# Side-chain swaps in a minibinder against an HPt domain-containing protein

The target is an HPt domain-containing protein from unclassified Elusimicrobiota, and the sequence used here may be a single domain of it. Its binding site is a largely helical surface that mixes charged and nonpolar side chains, and the binder is a miniprotein of 84 residues.

Target sequence: MIPSDDPEAELMALYRAESRDALRAAGRRLNSLRKAGKARKAGLLNGLRAAGHRLKGSGGTYGLDEVSRLGAALETMMKAALAGQRPLDAAPSAGGKRRRPGDGVPLDAVFRAEVRGLLDSLLAAFRP

Starting binder sequence: MEYSKEQREDIRKFHVEVVKLERDIDDPEVKKFLRRIFQLLVSGDISLKELEEELRKYAKQNGKANRRFFRRVLELLRKLIKKE

Folding the sequences together gives this model.
């Protein structure tokens, strides 16, 4: 048995490695969103959108339909955020007259958790 | 652009053949170019015809180096384009 002579296995290994690297970079972009200023947030979201776009297009070509589905979901979520349809900022602390113990989870944190879930699912789809 | 399931299978098979041919070259710039251009193809950002054009341009700029490799890749690509 000479697994290194199997070009399909070689292509799949390259695709998995490149995709895991892209997902690690996406994770770093997500981590940076919390504290980024407005202009930097747009750049980070666009990087996440581009990662989703590439995974959407490539997954089905390399036989990983779940990757395409999750990539499309990531791309769609980032497009919505870039269009102002998702909360990106914590509520301004200066407006906190109505702050109460036990107030719900901030909506920007909910958004980031949803994105983290997609990235984790994508990483899991690349596990052997 | 969106590919049909059959087109995706054909593109995957084409990429597998290119990976086989890449084993015979040790030029990291050519390999980097190939990674980029296939990413654009599978994302739908370029067509198969646009891929052929870019490969021909790159091969001319590459001179005699890797000439056999590019000739073989272009032969495979022409067969794929003709099937479409």
């Amino acid at each position: 048995m000479i697994p290194s002579d199997d070009p399909e296995a070689e292509l799949m290994a390259l695709y998995r490695a490149e995709s895991r690297d892209a997902l690690r970079a996406a994770g770093r972009r997500l981590n940076s969103l919390r504290k980024a200023g407005k202009a930097r947030k747009a750049g980070l979201l666009n990087g996440l959108r581009a990662a989703g776009h590439r995974l959407k297009g490539s997954g089905g070509t390399y036989g990983l339909d779940e990757v395409s589905r999750l990539g499309a979901a990531l791309e769609t979520m980032m497009k919505a955020a870039l269009a102002g349809q998702r909360p990106l900022d914590a509520a301004p602390s200066a407006g906190g007259k109505r702050r109460r113990p036990g107030d719900g989870v901030p909506l920007d944190a909910v958004f980031r958790a949803e994105v983290r879930g997609l990235l984790d699912s994508l990483l899991a789809a690349f596990r052997p | 652009m969106e590919y049909s399931k059959e087109q995706r299978e054909d593109i995957r098979k084409f990429h597998v053949e290119v990976v086989k041919l890449e084993r015979d070259i040790d030029d990291p710039e050519v390999k980097k170019f190939l990674r980029r251009i296939f990413q654009l193809l599978v994302s739908g950002d370029i067509s198969l015809k646009e891929l052929e054009e870019e490969l021909r341009k790159y091969a001319k700029q590459n001179g005699k180096a890797n000439r056999r490799f590019f000739r073989r890749v272009l032969e495979l690509l022409r067969k794929l384009i003709k099937k479409e």

One part of the site lies near the target's N-terminus, where the acidic Asp5, Asp6, Glu8, Glu10 and Glu18 accompany the nonpolar Pro7, Leu11 and Leu14. The other comprises His53, Arg54, Gly57, Ser58, Gly60, Thr61, Tyr62 and Gly63. The binder meets this surface mainly through its first two helices.

Every structure and binding outcome described here is a computational prediction, and none comes from an assay. Each variant is made from, and compared with, the best design so far, called the parent.

## Q39F

Q39F: by prediction, a far worse binder. In the starting design, Gln39 of the binder's second helix rests against target Arg54, whereas the phenylalanine lies against target Tyr15. Losing a polar neighbour of the arginine may contribute, but the contacts do not explain so large a penalty. The starting design remains the parent.

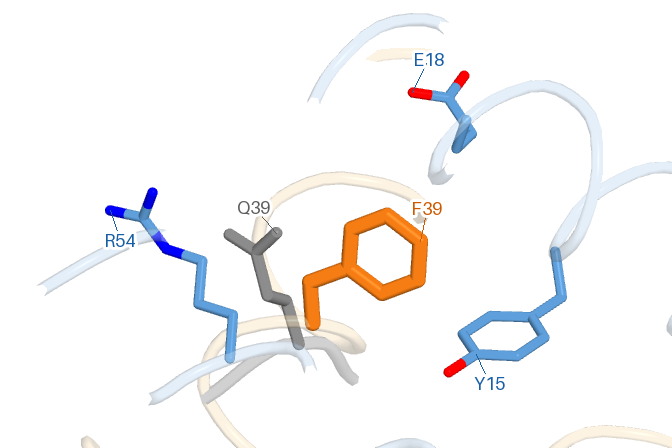
The Q39F swap, with the old side chain in gray, the new one in orange, and target Tyr15, Glu18 and Arg54 in blue. Only one of the repeated predictions is pictured each time, with dashes for its possible hydrogen bonds; the discussion ignores those that don't recur across predictions.

## R8M+R23M

In silico, R8M+R23M should sharply lower affinity for the target. Both arginines belong to the binder's first helix. Arg8 lies against target Gly60 and Thr61, while Arg23 touches target Pro7, hydrogen-bonds to the backbone of Ser4 and forms a salt bridge with Glu10. Methionine keeps much of the length but none of the charge, and the variant cannot be placed reliably on the target. Neither swap can be blamed alone, and both are dropped.

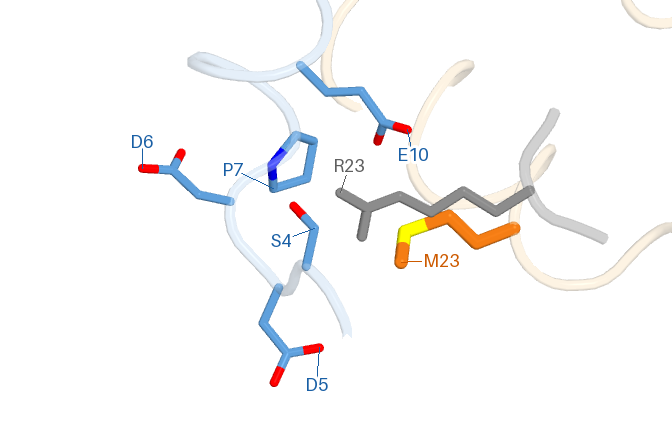
The R23M swap beside target Ser4, Asp5, Asp6, Pro7 and Glu10.

## V16I

Given V16I, the model would expect binding that is essentially unaltered. Isoleucine at this first-helix position meets target Pro7 and Glu8, just as valine does. Binder Arg12 gains a hydrogen bond to the backbone of target Thr61, and binder Val19 reaches target Pro7, without evident benefit. The parent keeps valine.

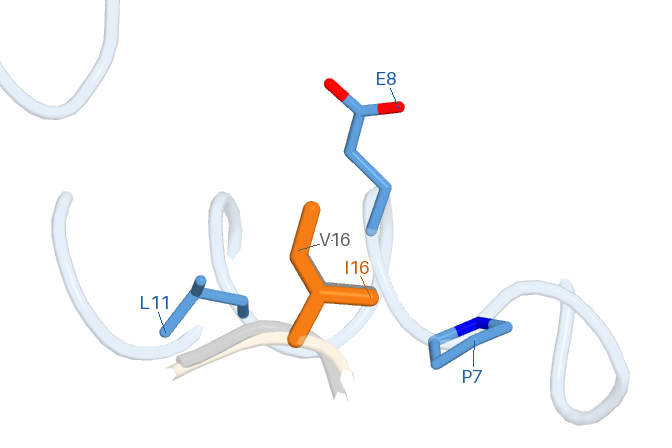
The V16I swap with target Pro7, Glu8 and Leu11.

## R8S

R8S: probably a worse binder, as modelled. The short serine still touches target Thr61 but no longer reaches Gly60. Binder Arg12 also loses its salt bridge with target Glu8, and new hydrogen bonds from binder Arg12 and Val42 to target Thr61 apparently fail to compensate. The reach or charge of binder Arg8 seems useful, and it is retained.

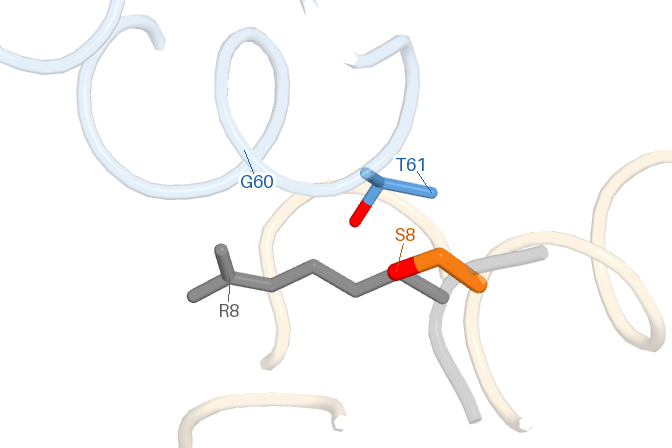
The R8S swap with target Gly60 and Thr61.

## V16A

In silico, V16A should lower affinity for the target. Alanine keeps the contacts with target Pro7 and Glu8, and binder Arg12 again gains a hydrogen bond to the backbone of target Thr61. Since isoleucine is tolerated, a reasonable inference is that this position needs about the bulk of valine to cover the proline well. Valine stays.

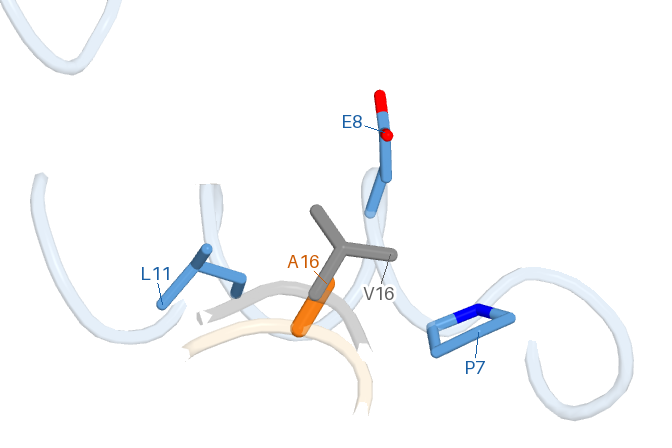
The V16A swap with target Pro7, Glu8 and Leu11.

## R35I+V42A

Given R35I+V42A, the model would expect improved binding. Both swaps lie in the binder's second helix. Ile35 gives up the arginine's salt bridge with target Glu18, but still touches that residue and adds a nonpolar contact with target Leu14. Binder Ala42 sits against target Ser58, Thr61 and Tyr62 as valine does, and its backbone now hydrogen-bonds to Thr61.

Elsewhere, binder Arg36 takes up a salt bridge with target Glu18, and binder Gln39 and Ser43 reach target Tyr15 and Gly57 respectively, while binder Arg12 loses its contact with target Thr61. The smaller alanine may let the helix settle closer, although this variant cannot separate the two swaps. Both are carried into the new parent.

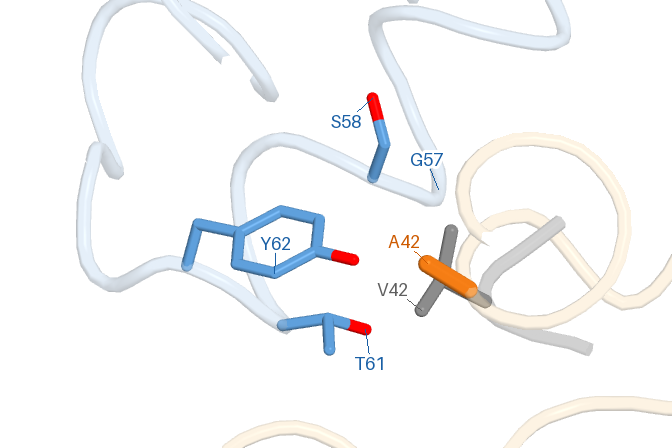
The V42A swap with target Gly57, Ser58, Thr61 and Tyr62.

## L40Y

L40Y: probably a neutral change in predicted binding. Leucine and tyrosine at this second-helix position both lie against target Arg54. The ring and its hydroxyl find no additional partner, which may be why they bring no advantage. Leucine is kept.

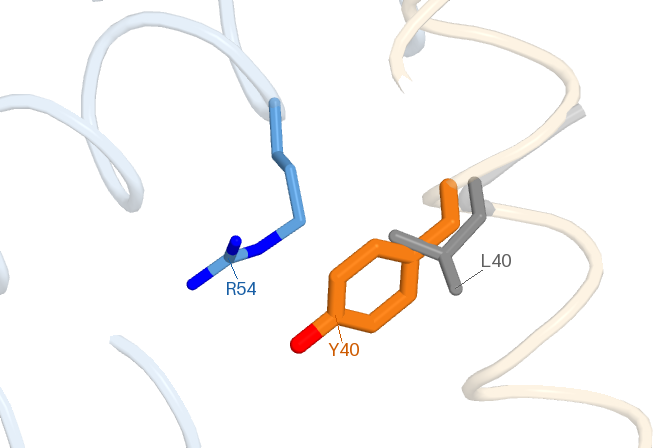
The L40Y swap next to target Arg54.

## I35R+Q39F

In silico, I35R+Q39F should not appreciably alter affinity for the target. The restored binder Arg35 touches target Leu14 without recovering its salt bridge, while binder Phe39 spreads across target Leu14, Tyr15, Glu18 and Tyr62, where glutamine meets only Tyr15. Against this, binder Arg36 loses its salt bridge with target Glu18, and binder Ala42 loses touch with target Ser58. The parent is unchanged.

This sequence differs from the earlier Q39F variant only by V42A, yet fares much better, which suggests that the alanine helps, at least alongside binder Phe39.

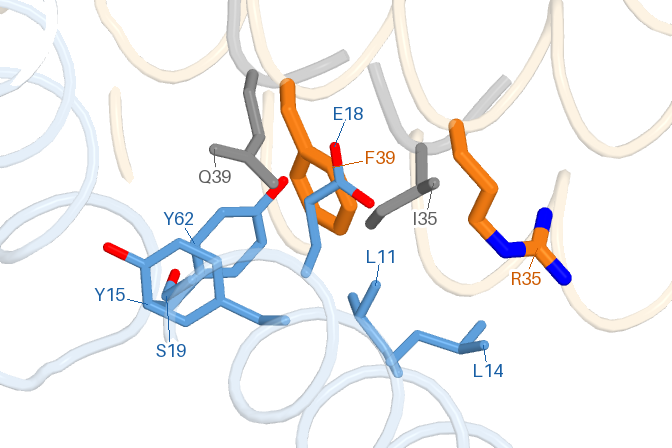
The I35R and Q39F swaps with target Leu11, Leu14, Tyr15, Glu18, Ser19 and Tyr62.

## Q39F on the R35I+V42A parent

Given Q39F alone on this parent, the model would expect diminished binding. The ring keeps the glutamine's contact with target Tyr15 and adds Glu18 and Tyr62, so a broader footprint is no guarantee of a better design. Covering a carboxylate with a nonpolar ring may carry a cost. The ring also meets target Glu18 in the neutral I35R+Q39F variant, however, so any such cost depends on its neighbours. Glutamine stays.

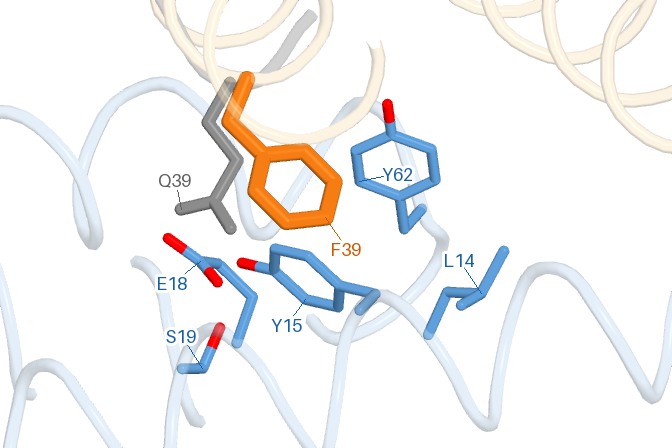
The Q39F swap with target Leu14, Tyr15, Glu18, Ser19 and Tyr62.

## I35V+Q39N

I35V+Q39N: a worse binder, according to the prediction. Each swap removes a carbon while preserving the character of the side chain. Binder Val35 still meets target Leu14 and Glu18, and binder Asn39 still meets target Tyr15. Binder Val16 and Val19 even gain contacts, with target Leu11 and Pro7 respectively. The shorter side chains may fit less snugly, but the contacts show no clear cause and neither swap is isolated. Both are dropped.

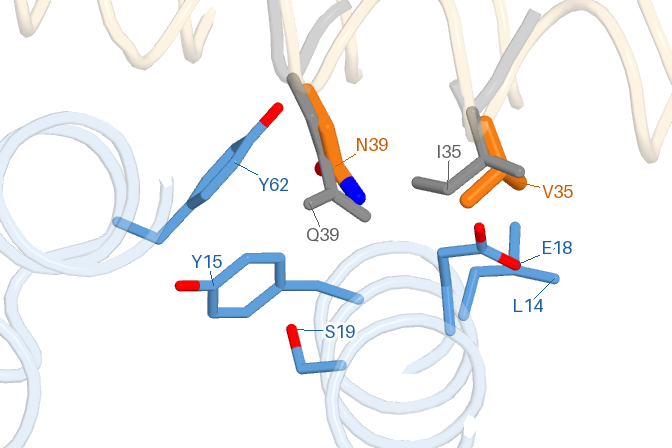
The I35V and Q39N swaps with target Leu14, Tyr15, Glu18, Ser19 and Tyr62.

## R12P+S43M

In silico, R12P+S43M should greatly lower affinity for the target. In the parent, binder Arg12 forms a salt bridge with target Glu8 and leans on Tyr62, while binder Ser43 fits against target Arg54 and Gly57. The variant has no dependable bound arrangement. Proline lacks the backbone amide hydrogen and could distort the first helix, and methionine could crowd the second helix against the target. Either might suffice, and neither is kept.

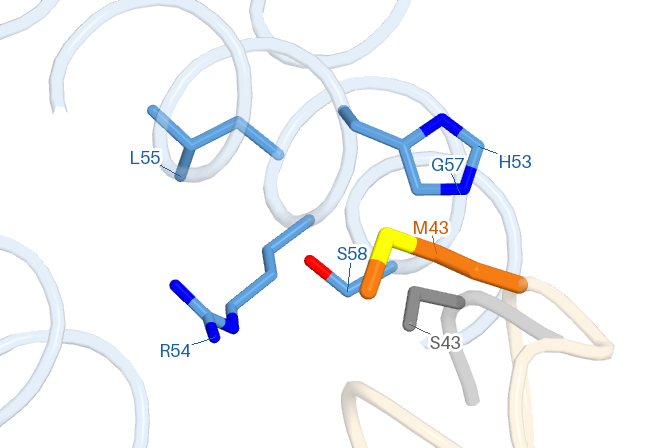
The S43M swap with target His53, Arg54, Leu55, Gly57 and Ser58.

## R23M

Given R23M, the model would expect binding that is about the same. Binder Arg23 gives up its hydrogen bond to the backbone of target Ser4 and its salt bridge with Glu10, and the methionine lies along target Pro7 and Glu10 instead. Binder Val16, Val19 and Ile35 gain contacts with target Leu11, Pro7 and Tyr15 respectively, which may offset the polar losses. This casts suspicion on R8M in the earlier double swap, although the parents differ. Arginine is retained.

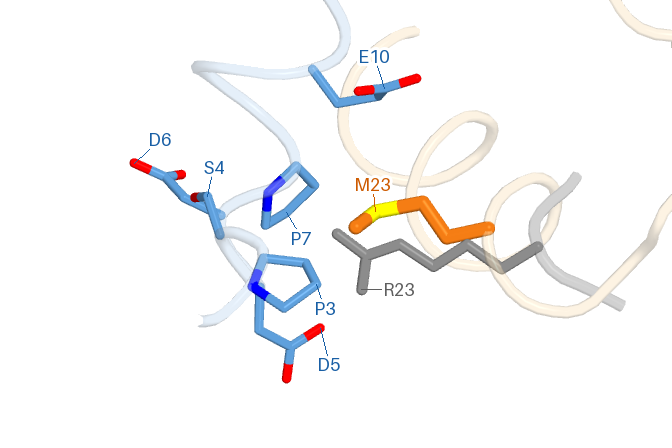
The R23M swap with target Pro3, Ser4, Asp5, Asp6, Pro7 and Glu10.

## S43L

S43L: in the model, a far worse binder. Where binder Ser43 tucks against target Arg54 and Gly57, leucine leaves the complex without a trustworthy geometry. Glycine has no side chain and lets a partner helix come very near, so there is probably little room for bulk. The same crowding could account for R12P+S43M, without clearing the proline. Serine stays.

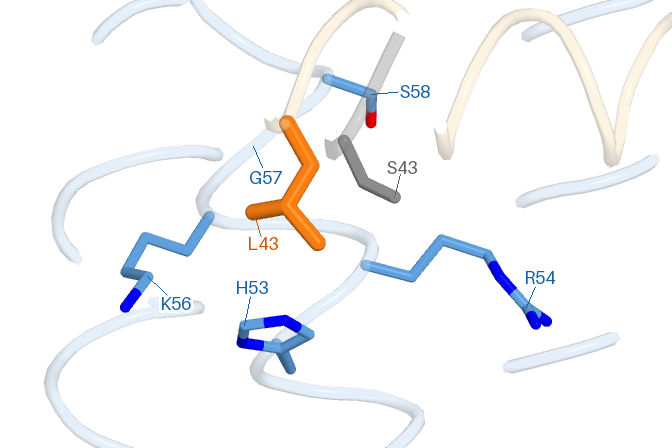
The S43L swap with target His53, Arg54, Lys56, Gly57 and Ser58.

## H15M

In silico, H15M should raise affinity for the target. His15, in the binder's first helix, touches target Leu11 and hydrogen-bonds to Tyr62. Methionine gives up that bond and makes nonpolar contact with both residues, suggesting that a flexible hydrophobic side chain suits this patch better than a polar ring.

Binder Arg12 gains a hydrogen bond to the backbone of target Thr61, and binder Val19 reaches target Pro7. There are apparent costs too: binder Glu22 comes near the like-charged target Glu10, and binder Arg36, Gln39 and Ser43 lose their respective interactions with target Glu18, Tyr15 and Gly57. H15M is carried forward into the new parent.

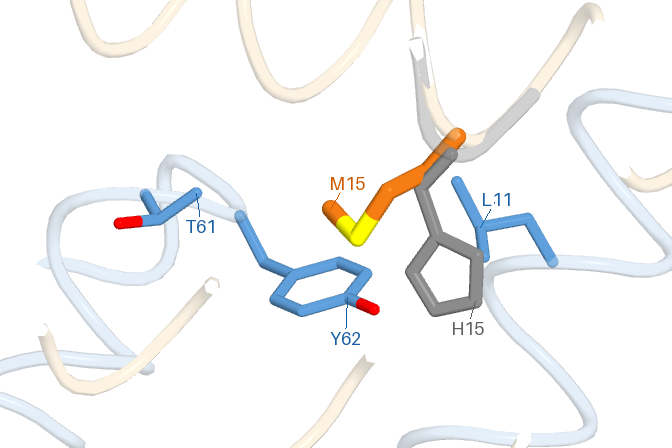
The H15M swap with target Leu11, Thr61 and Tyr62.

## R23M on the H15M+R35I+V42A parent

Given R23M on this parent, the model would expect diminished binding. Here binder Arg23 lies against target Asp5 and Pro7, hydrogen-bonds to the Asp5 backbone and forms a salt bridge with Glu10. Methionine keeps the packing but neither polar interaction, and the loss of the close approach between binder Glu22 and target Glu10 does not make up for it. The extra contacts seen with the earlier, neutral R23M are not gained this time, which may explain the difference. Arginine stays.

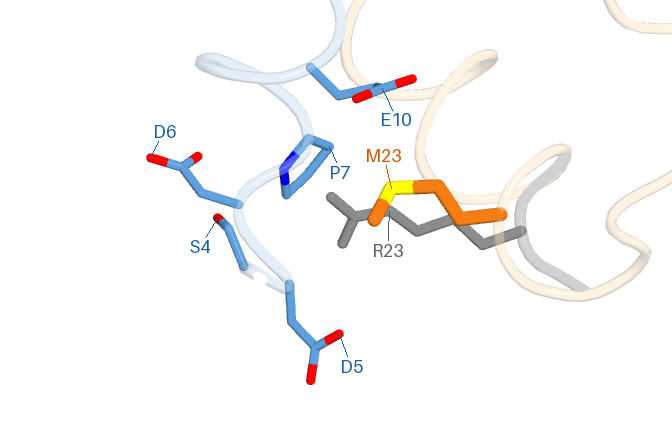
The R23M swap with target Ser4, Asp5, Asp6, Pro7 and Glu10.

## R36K

R36K: probably a neutral change in computed binding. In this parent, Arg36 of the binder's second helix has no persistent contact with the target, and lysine has none either. The swap also preserves the positive charge, so little effect is unsurprising. It is not adopted.

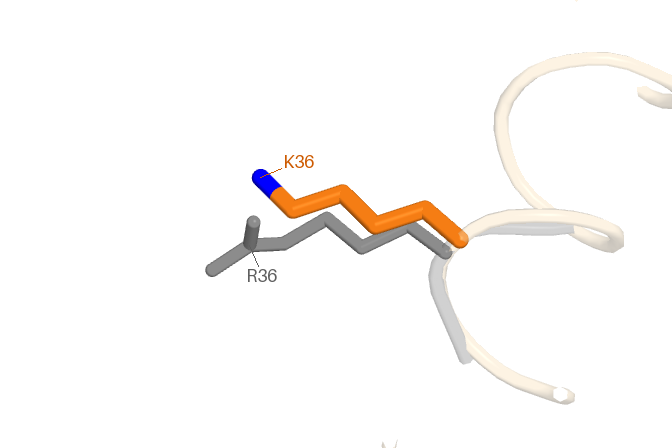
The R36K swap, with no target residue near enough to be drawn.

## The resulting design

The best design overall is H15M+R35I+V42A. It is predicted to bind better than the starting design, and its interface is modelled with confidence.

Final binder sequence: MEYSKEQREDIRKFMVEVVKLERDIDDPEVKKFLIRIFQLLASGDISLKELEEELRKYAKQNGKANRRFFRRVLELLRKLIKKE

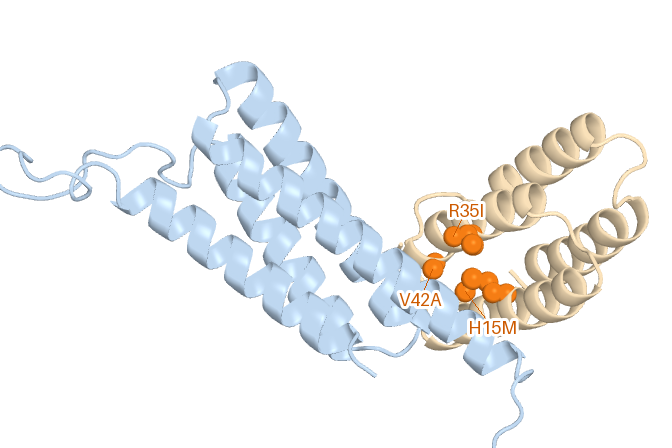
The whole final complex, with the target in pale blue, the binder in pale orange and the side chains that differ from the start as orange spheres.

## What this target wants from a binder

The predictions favor a first helix with a nonpolar centre flanked by arginines. Binder Met15 covers target Leu11 and Tyr62, while binder Val16 and Val19 cover the surface around target Pro7, with valine or isoleucine preferred to alanine at position 16. At one end, binder Arg8, Ile11 and Arg12 engage the target stretch from Gly60 to Tyr62. At the other, binder Arg23 pairs with target Glu10 and the nearby backbone, although its value depends on the parent.

On the second helix, the predictions favor small side chains facing the target segment from Arg54 to Tyr62, namely alanine at binder position 42 and serine at 43. Just beyond them, binder Asp45 hydrogen-bonds to target His53. Binder Ile35 and Gln39 suit the region of target Leu14 and Glu18, though no separate benefit is shown for the isoleucine. Binder positions 36 and 40 tolerate the swaps tried.

The predictions argue against bulk at binder position 43, serine at 8, and shortening 35 and 39 together. Phenylalanine at 39 is at best neutral, and then only with Arg35 and Ala42 in the binder. Proline at binder position 12 is suspect on general grounds of helix geometry, although it is never tested alone.